The target is a lipoyl-binding domain-containing protein from unclassified Lentisphaerota: MIECPSGLSYSHEHMWAKATPKTKVAEVGISHDLTEELEEVLSIDLPMEGDELDMDTLCIHLHLESGDVRHLRSPLSGRVLEINREVLDSPTLLHLDPYKHWLYKMEYDEPEELDLLMDHTQYSRYLDNL

The starting design is an 84-residue helical minibinder: VSREELERIEAFSRKFRERLAEELDRFKRGELSPEEIIAAIRRLKREIDEDYRAMGEDSAEARRAYSRLQRFGERVIFLAEIAQ

The two are predicted to dock like this:
């Protein structure tokens, strides 16, 4: 069982964020616990570079082997800087190492939203109570 | 959207961000119980709605500012609920 890393912040939607306060840039991905819930991911719709995202609005769609789609919400508000094309090309990377393979980078515009994410201890407790 | 409208929207946003952040800070310092901060945030959400409606702005910028404040409040409530 892979433990959630202590250096990341987590949303209730099972997204993680790794923020760099000096630059106000965050990497965003999905947690291991989400990958355990999912069927094989066949393709991924990511936001476009330059898109403006609001916290807790839909921005990612994971197309699953069954034909179902899992919809994910951004953990932070801001502008998309870069998308991970390696993961777009090879969605299985999310299942292999979800904490290594970010989905997008964003310049977040509301730093106080970071205080609304869970640290690894809070996230672990949240998972235990699902 | 006029410069004056943008200034009113920003003042509205700053006012309530500061108040929401202060309540969250009080909760984190242990000055508020989960029940107390939930009640405080629900009161702030009503005030945000009242002030937004009184402001009378119907631009995309105004709606975005309103929605961001309400989502912030919802997240504070969520954190308080998982702390119980």
């Amino acid at each position: 069982m892979i433990e959630c890393p202590s250096g990341l912040s987590y949303s209730h939607e099972h997204m993680w964020a790794k923020a760099t306060p000096k630059t106000k840039v965050a990497e965003v991905g999905i947690s291991h616990d989400l990958t355990e819930e999912l069927e094989e991911v066949l393709s991924i719709d990511l936001p476009m570079e330059g898109d403006e995202l609001d916290m807790d609005t839909l921005c990612i769609h994971l197309h699953l082997e069954s034909g179902d789609v899992r919809h994910l919400r951004s953990p932070l508000s801001g502008r998309v800087l870069e998308i991970n094309r390696e993961v777009l090309d090879s969605p299985t990377l999310l299942h292999l190492d979800p904490y290594k393979h970010w989905l997008y980078k964003m310049e977040y515009d509301e730093p106080e939203e970071l205080d609304l994410l869970m640290d690894h201890t809070q996230y672990s407790r949240y998972l235990d109570n699902l | 959207v006029s410069r004056e409208e943008l200034e009113r929207i920003e003042a509205f946003s700053r006012k309530f961000r500061e108040r929401l952040a202060e309540e969250l800070d009080r909760f984190k310092r242990g000055e508020l119980s989960p029940e107390e901060i939930i009640a405080a945030i629900r009161r702030l959400k009503r005030e945000i709605d009242e002030d937004y409606r009184a402001m009378g702005e119907d631009s995309a910028e105004a709606r975005r500012a309103y929605s961001r404040l309400q989502r912030f409040g919802e997240r504070v409530i969520f954190l308080a609920e998982i702390a119980q």

The site on the target combines acidic residues, including Asp54, Asp56, Asp109, Glu110, Glu112 and Asp115, with the greasier Met55, Leu116, Met118 and Tyr126. The binder meets it with its first and third helices. All structures and binding changes here are a model's predictions, and none has been observed. Each mutant carries edits to the binder and is compared with the incumbent, the best design so far.

What happens with Leu24 to Val and Arg71 to Met? Predicted affinity falls. Leu24, in the first helix, grazes the target's Asp115 and Leu116, which the shorter valine no longer reaches. In the third helix, methionine trades the arginine's salt bridge to target Asp54 and packing on Met55 for packing on Asp56. Either edit could be responsible.

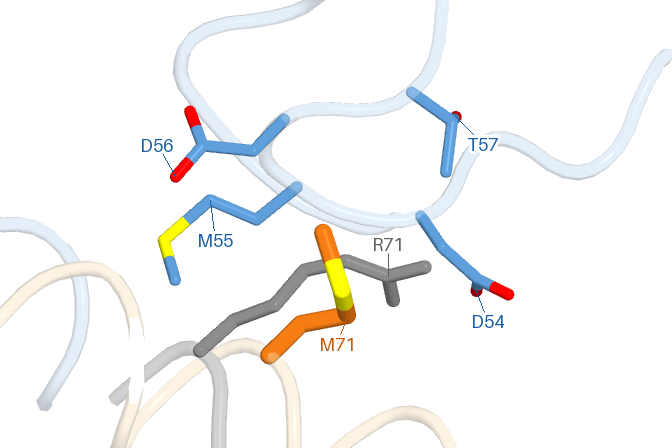
Arg71 to Met near target Asp54, Met55 and Asp56, with the old side chain gray, the new one orange and the target blue. The close-ups each come from a single predicted structure, whose polar contacts are dashed; some don't hold up in repeat predictions, and the text doesn't count them.

How does Arg17 to Leu fare alongside Arg64 to Tyr? The calculation disfavors the pair. In the first helix, Arg17's salt bridge to target Glu110 disappears. In the third, tyrosine hydrogen-bonds to target Asp54 but cannot reproduce Arg64's salt bridges to it and Glu52. Binder Arg68 also loses target Asp109. Weaker charge pairing is a plausible cause.

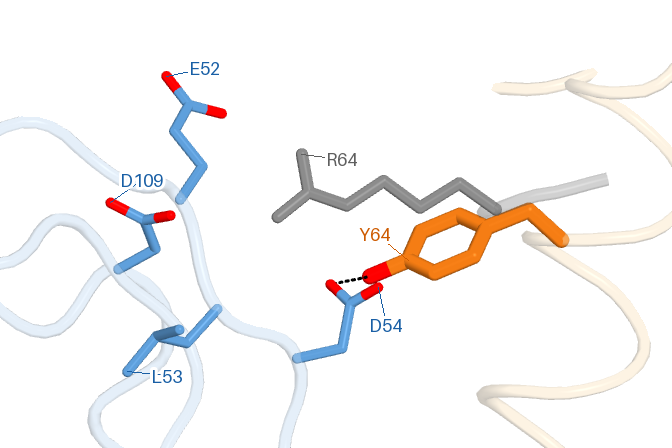
Arg64 to Tyr beside target Glu52 and Asp54.

What about Leu24 to Arg with Asp58 to Thr? Predicted affinity holds about level, and the incumbent stays. Arg24 packs on the target's Asp115 and Leu116 and hydrogen-bonds to its Glu112 backbone, but binder Lys28 loses its backbone hydrogen bond to Asp115, so gains and losses may cancel. Loop position 58 has no lasting contact either way.

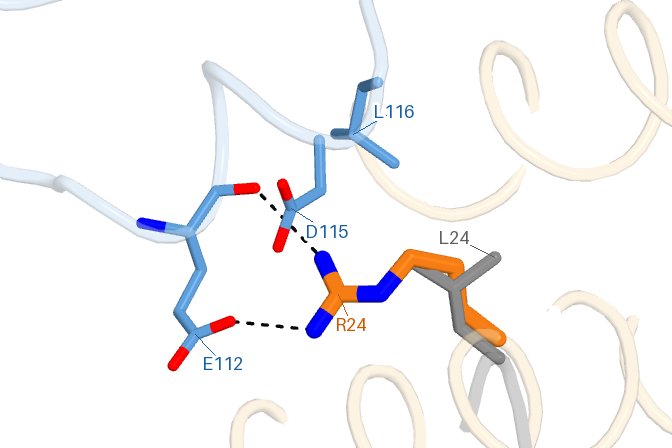
Leu24 to Arg near target Glu112, Asp115 and Leu116.

What do Asp25 to His and Lys28 to Leu do in the first helix? Predicted affinity increases, and this mutant becomes the incumbent. His25 hydrogen-bonds to target Asp115, where the aspartate made no lasting contact. Leu28 packs on that same residue in place of the lysine's backbone hydrogen bond, and binder Leu24 settles onto target Leu116. Removing a negative charge near an acidic surface may also help.

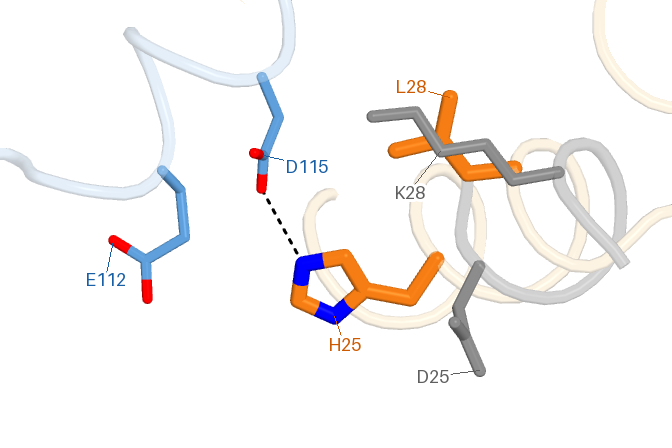
Asp25 to His and Lys28 to Leu by target Glu112 and Asp115.

And Arg63 to Glu with Arg71 to Ala, in the third helix? Predicted affinity rises, making this the new incumbent. The contacts do not explain why. Position 63 stays off the target, while Ala71 only brushes target Met55 and Asp56, giving up the arginine's salt bridge to Asp54 and its hold on Met55 and Thr57. That bridge appears dispensable.

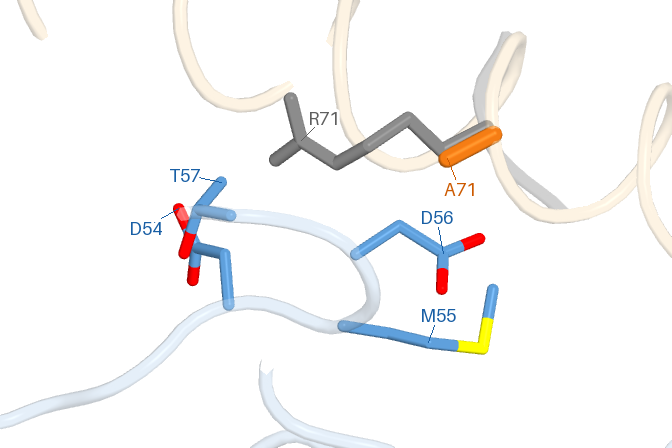
Arg71 to Ala opposite target Asp54, Met55, Asp56 and Thr57.

What comes of Arg17 to Leu with Arg64 to Glu? Predicted affinity falls sharply. Leu17 still rests on target Glu110 but cannot pair with its charge. Glu64 puts a carboxylate beside target Asp54, probably turning a salt bridge into repulsion.

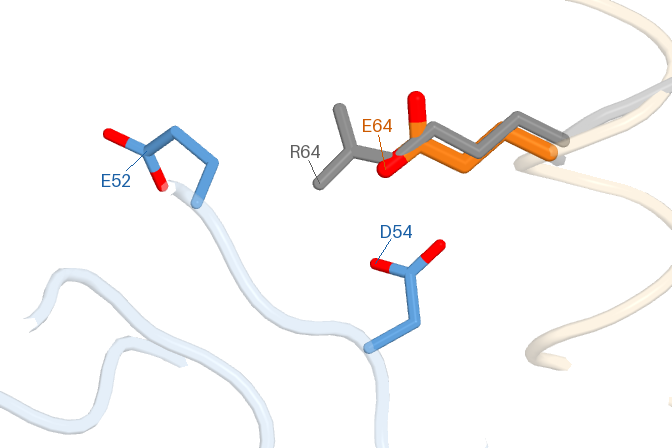
Arg64 to Glu beside target Glu52 and Asp54.

How do Phe72 to Glu and Phe78 to Leu perform? The calculation strongly disfavors them and finds no reliable binding arrangement. In the incumbent's third helix, Phe72 lies against the target's Glu112, Glu113 and Leu116, and Phe78 against its His12, Met118 and Tyr126. Both rings are gone, and Glu72 would bring negative charge between acidic neighbors.

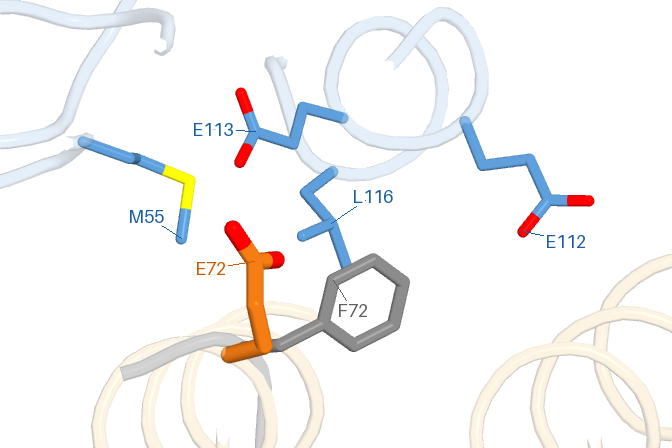
Phe72 to Glu, laid onto the incumbent's pose, with target Glu112, Glu113 and Leu116.

What if Leu28 to Lys and Ala71 to Arg restore two starting residues? Predicted affinity is essentially unchanged, so the incumbent remains. Lys28 keeps the packing on target Asp115 and adds a backbone hydrogen bond. Arg71 packs more fully than alanine, on target Met55 and Thr57, but forms no salt bridge. Unless their effects cancel, both positions tolerate either residue.

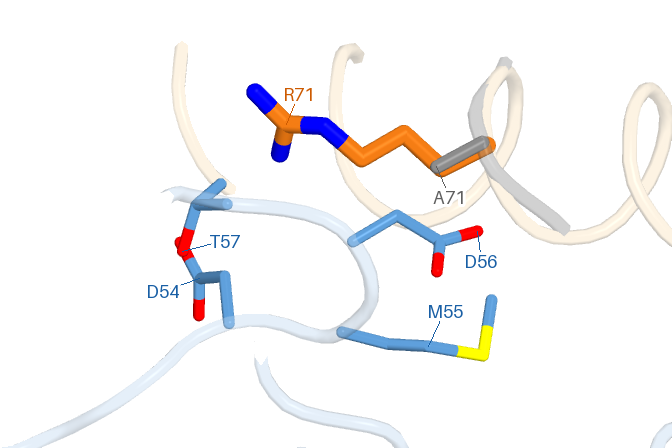
Ala71 to Arg near target Asp54, Met55 and Thr57.

Where do Phe78 to Ile and Leu79 to Asn lead? Predicted affinity stays about the same, and neither edit is kept. Ile78 abandons the ring's contacts with target His12, Met118 and Tyr126. Asn79 replaces leucine's packing on target Leu116 with hydrogen bonds to that residue's backbone and to His12. These may compensate, as may new salt bridges from binder Arg17 and Arg68 to target Glu112 and Glu52, respectively.

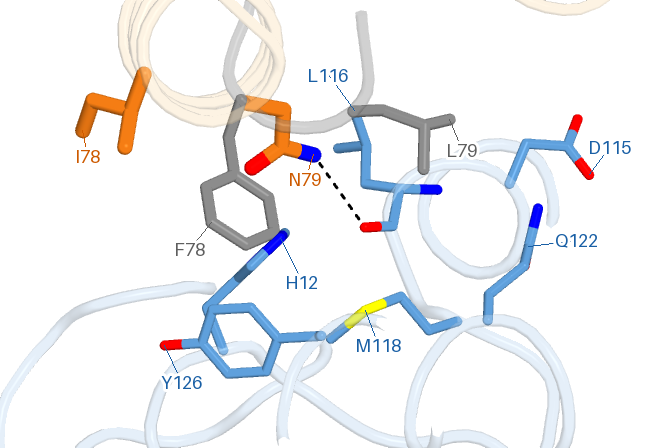
Phe78 to Ile and Leu79 to Asn near target His12, Leu116, Met118 and Tyr126.

What is the effect of Arg17 to Pro with Ala21 to Val? Predicted affinity decreases. Val21 packs on target Glu112 and Asp115, where alanine only skimmed Glu112. Pro17 touches target Glu110 and Glu112 but forfeits the salt bridge, and proline tends to distort helices, making it the likelier cause.

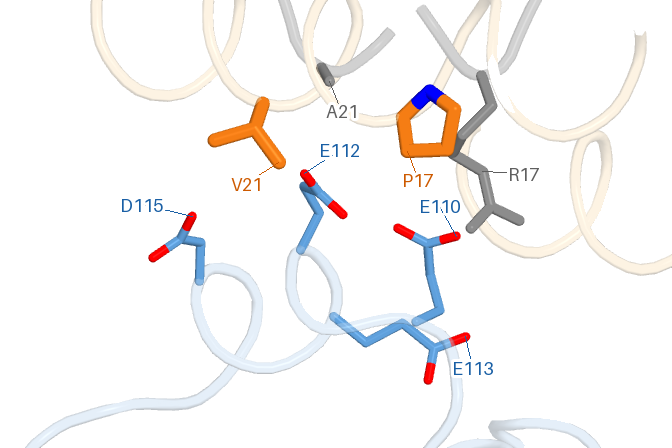
Arg17 to Pro and Ala21 to Val facing target Glu110, Glu112 and Asp115.

How does the binder take Arg75 to Gly and Leu79 to Glu? Predicted affinity drops steeply, with no dependable placement on the target. The incumbent's Arg75, in the third helix, packs on target Met55 and Leu116, pairs with Asp56 and hydrogen-bonds to the Pro75 backbone. Glycine has no side chain for these jobs, and Glu79 would put charge where leucine meets target Leu116.

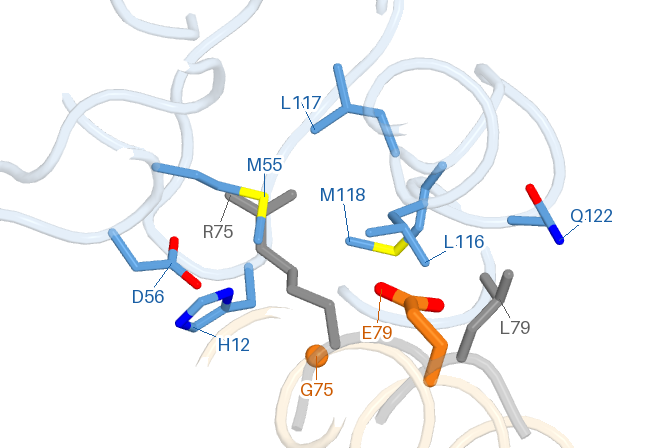
Arg75 to Gly and Leu79 to Glu, laid onto the incumbent's pose, with target Met55, Asp56 and Leu116.

What about Leu24 to Val with Arg75 to Trp? This mutant is heavily disfavored by the calculation, which cannot settle how it docks. Valine shortens a side chain that packed on target Leu116. Tryptophan offers bulk but no positive charge for target Asp56, suggesting that size cannot replace arginine's chemistry.

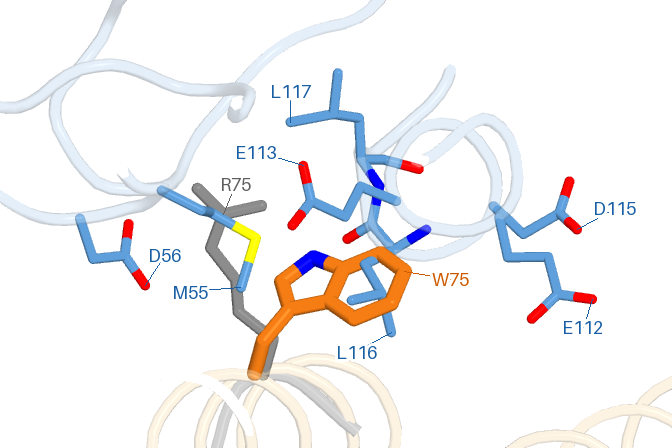
Arg75 to Trp, laid onto the incumbent's pose, near target Met55, Asp56 and Leu116.

What follows from Phe72 to Tyr and Ala83 to Val? Predicted affinity decreases greatly. Tyr72 keeps target Leu116 but loses Glu112 and Glu113, while position 83, at the third helix's end, just grazes target Arg125 before and after. The added hydroxyl probably fits poorly, though it is not tested alone.

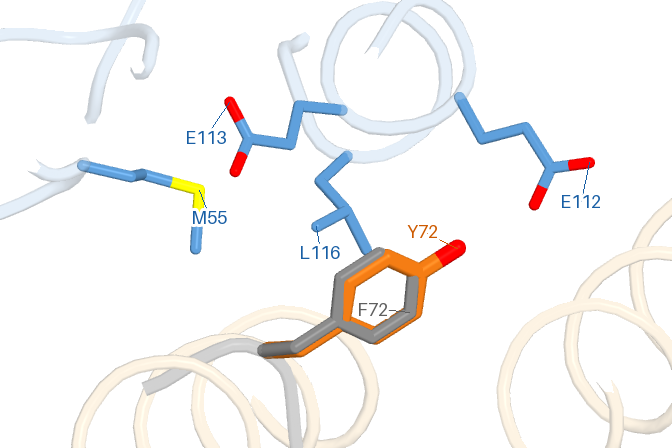
Phe72 to Tyr against target Glu112, Glu113 and Leu116.

How do Arg17 to Asn and Arg64 to Asn compare? The calculation disfavors them by a wide margin. Asn17 loses touch with target Glu110, and Asn64 offers target Asp54 a hydrogen bond in place of a salt bridge. Short, neutral polar groups seem poor substitutes for long, positive ones here.

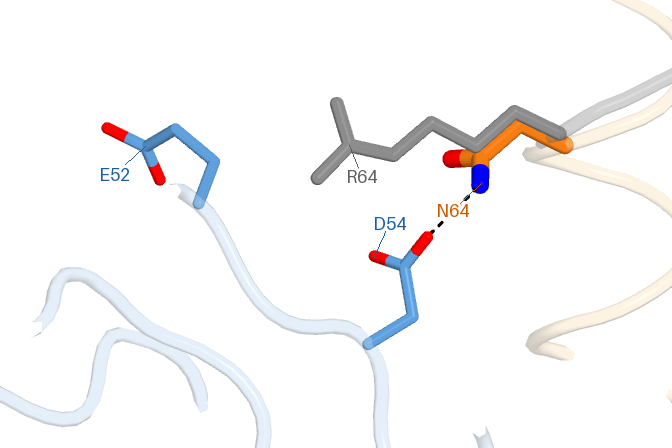
Arg64 to Asn beside target Glu52 and Asp54.

What happens when Ala21 to Val joins Val76 to Ala? Predicted affinity rises, and the mutant takes over as incumbent. Val21 packs on target Glu112, which alanine hardly reached. In the third helix, Ala76 eases away from target Leu116, and neighboring binder Arg75 gains packing on target Asp56. Adding bulk in one helix and trimming it in the other may improve the fit.

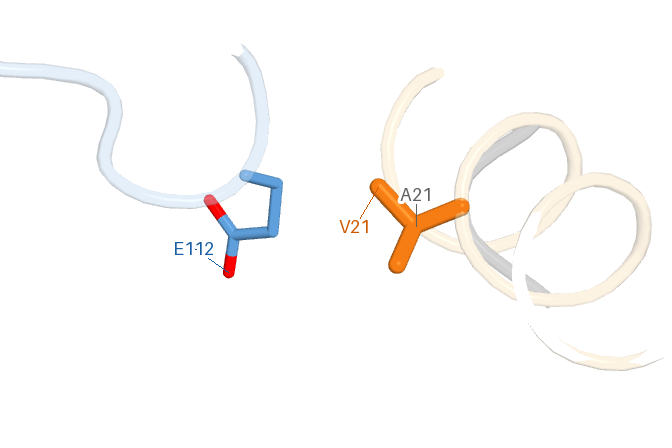
Ala21 to Val against target Glu112.

What do Arg75 to Trp and Ile82 to Phe bring? Predicted affinity falls a long way, and the binder docks differently. Trp75 leaves the target's Met55, Asp56 and Pro75 for its His12, Met118 and Tyr126, keeping Leu116. Position 82 moves from target Met118 to Gln122 and Arg125. The new aromatic packing apparently cannot repay the lost anchoring.

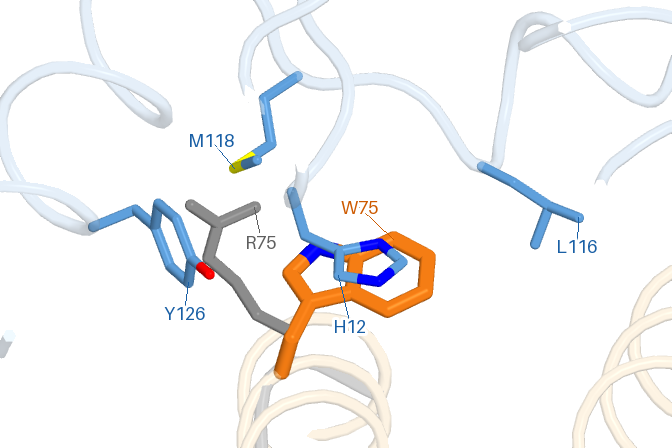
Arg75 to Trp, with the old binder laid onto the new pose, near target His12, Leu116, Met118 and Tyr126.

And Ser13 to Ala with Leu28 to Ala? Predicted affinity decreases. Position 13, in the first helix, has no steady contact either way, while Ala28 no longer reaches target Asp115. Since leucine and lysine both serve at position 28, length probably matters more than charge.

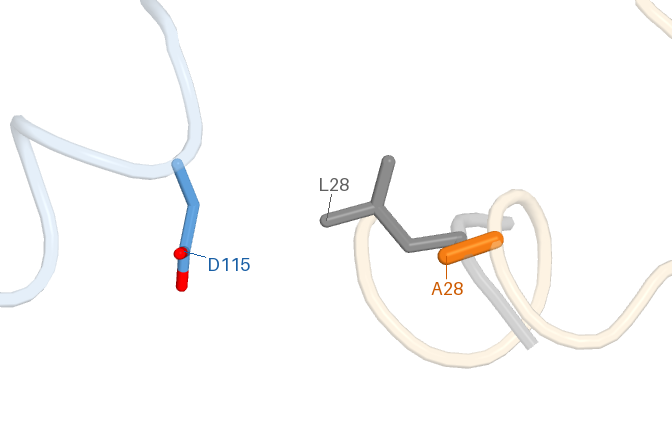
Leu28 to Ala opposite target Asp115.

The best design overall carries Ala21 to Val, Asp25 to His, Lys28 to Leu, Arg63 to Glu, Arg71 to Ala and Val76 to Ala. Its predicted affinity is far above the starting design's, and its interface is modelled with confidence.

Its sequence is: VSREELERIEAFSRKFRERLVEELHRFLRGELSPEEIIAAIRRLKREIDEDYRAMGEDSAEAERAYSRLQAFGERAIFLAEIAQ

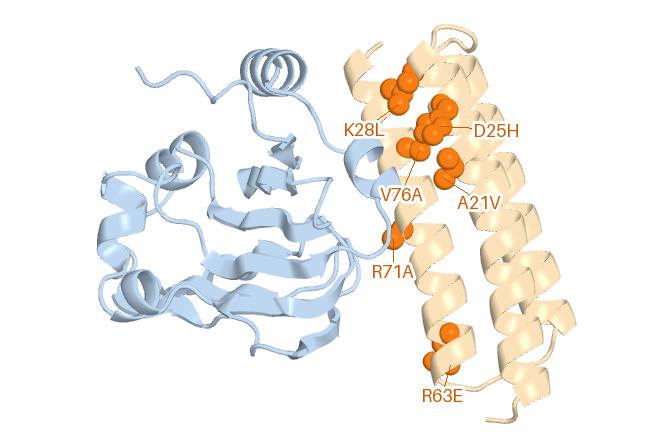
The final complex, with the target pale blue, the binder pale orange and the changed side chains as orange spheres.

So what does this target want from a binder? The predictions favor long, positive side chains facing its acidic loops: binder Arg17 at target Glu110, Arg64 at Asp54, Arg68 among Asp54, Asp109 and Glu110, and Arg75 at Asp56, where it also packs on Met55 and Leu116. They favor binder Phe72 against target Glu112, Glu113 and Leu116. Along the first helix, they favor Val21 on target Glu112, Leu24 on Leu116, and His25 with a long side chain at 28 around Asp115.

Binder Phe78, Leu79 and Ile82 cover the target's His12, Leu116, Met118 and Tyr126, although Ile78 with Asn79 does about as well. Alanine suffices at binder positions 71 and 76. Because edits come in pairs, individual blame is inferred, but the predictions argue against removing arginine at 17, 64 or 75, altering Phe72, shortening 24 or 28, and placing negative charge directly against the target's acids.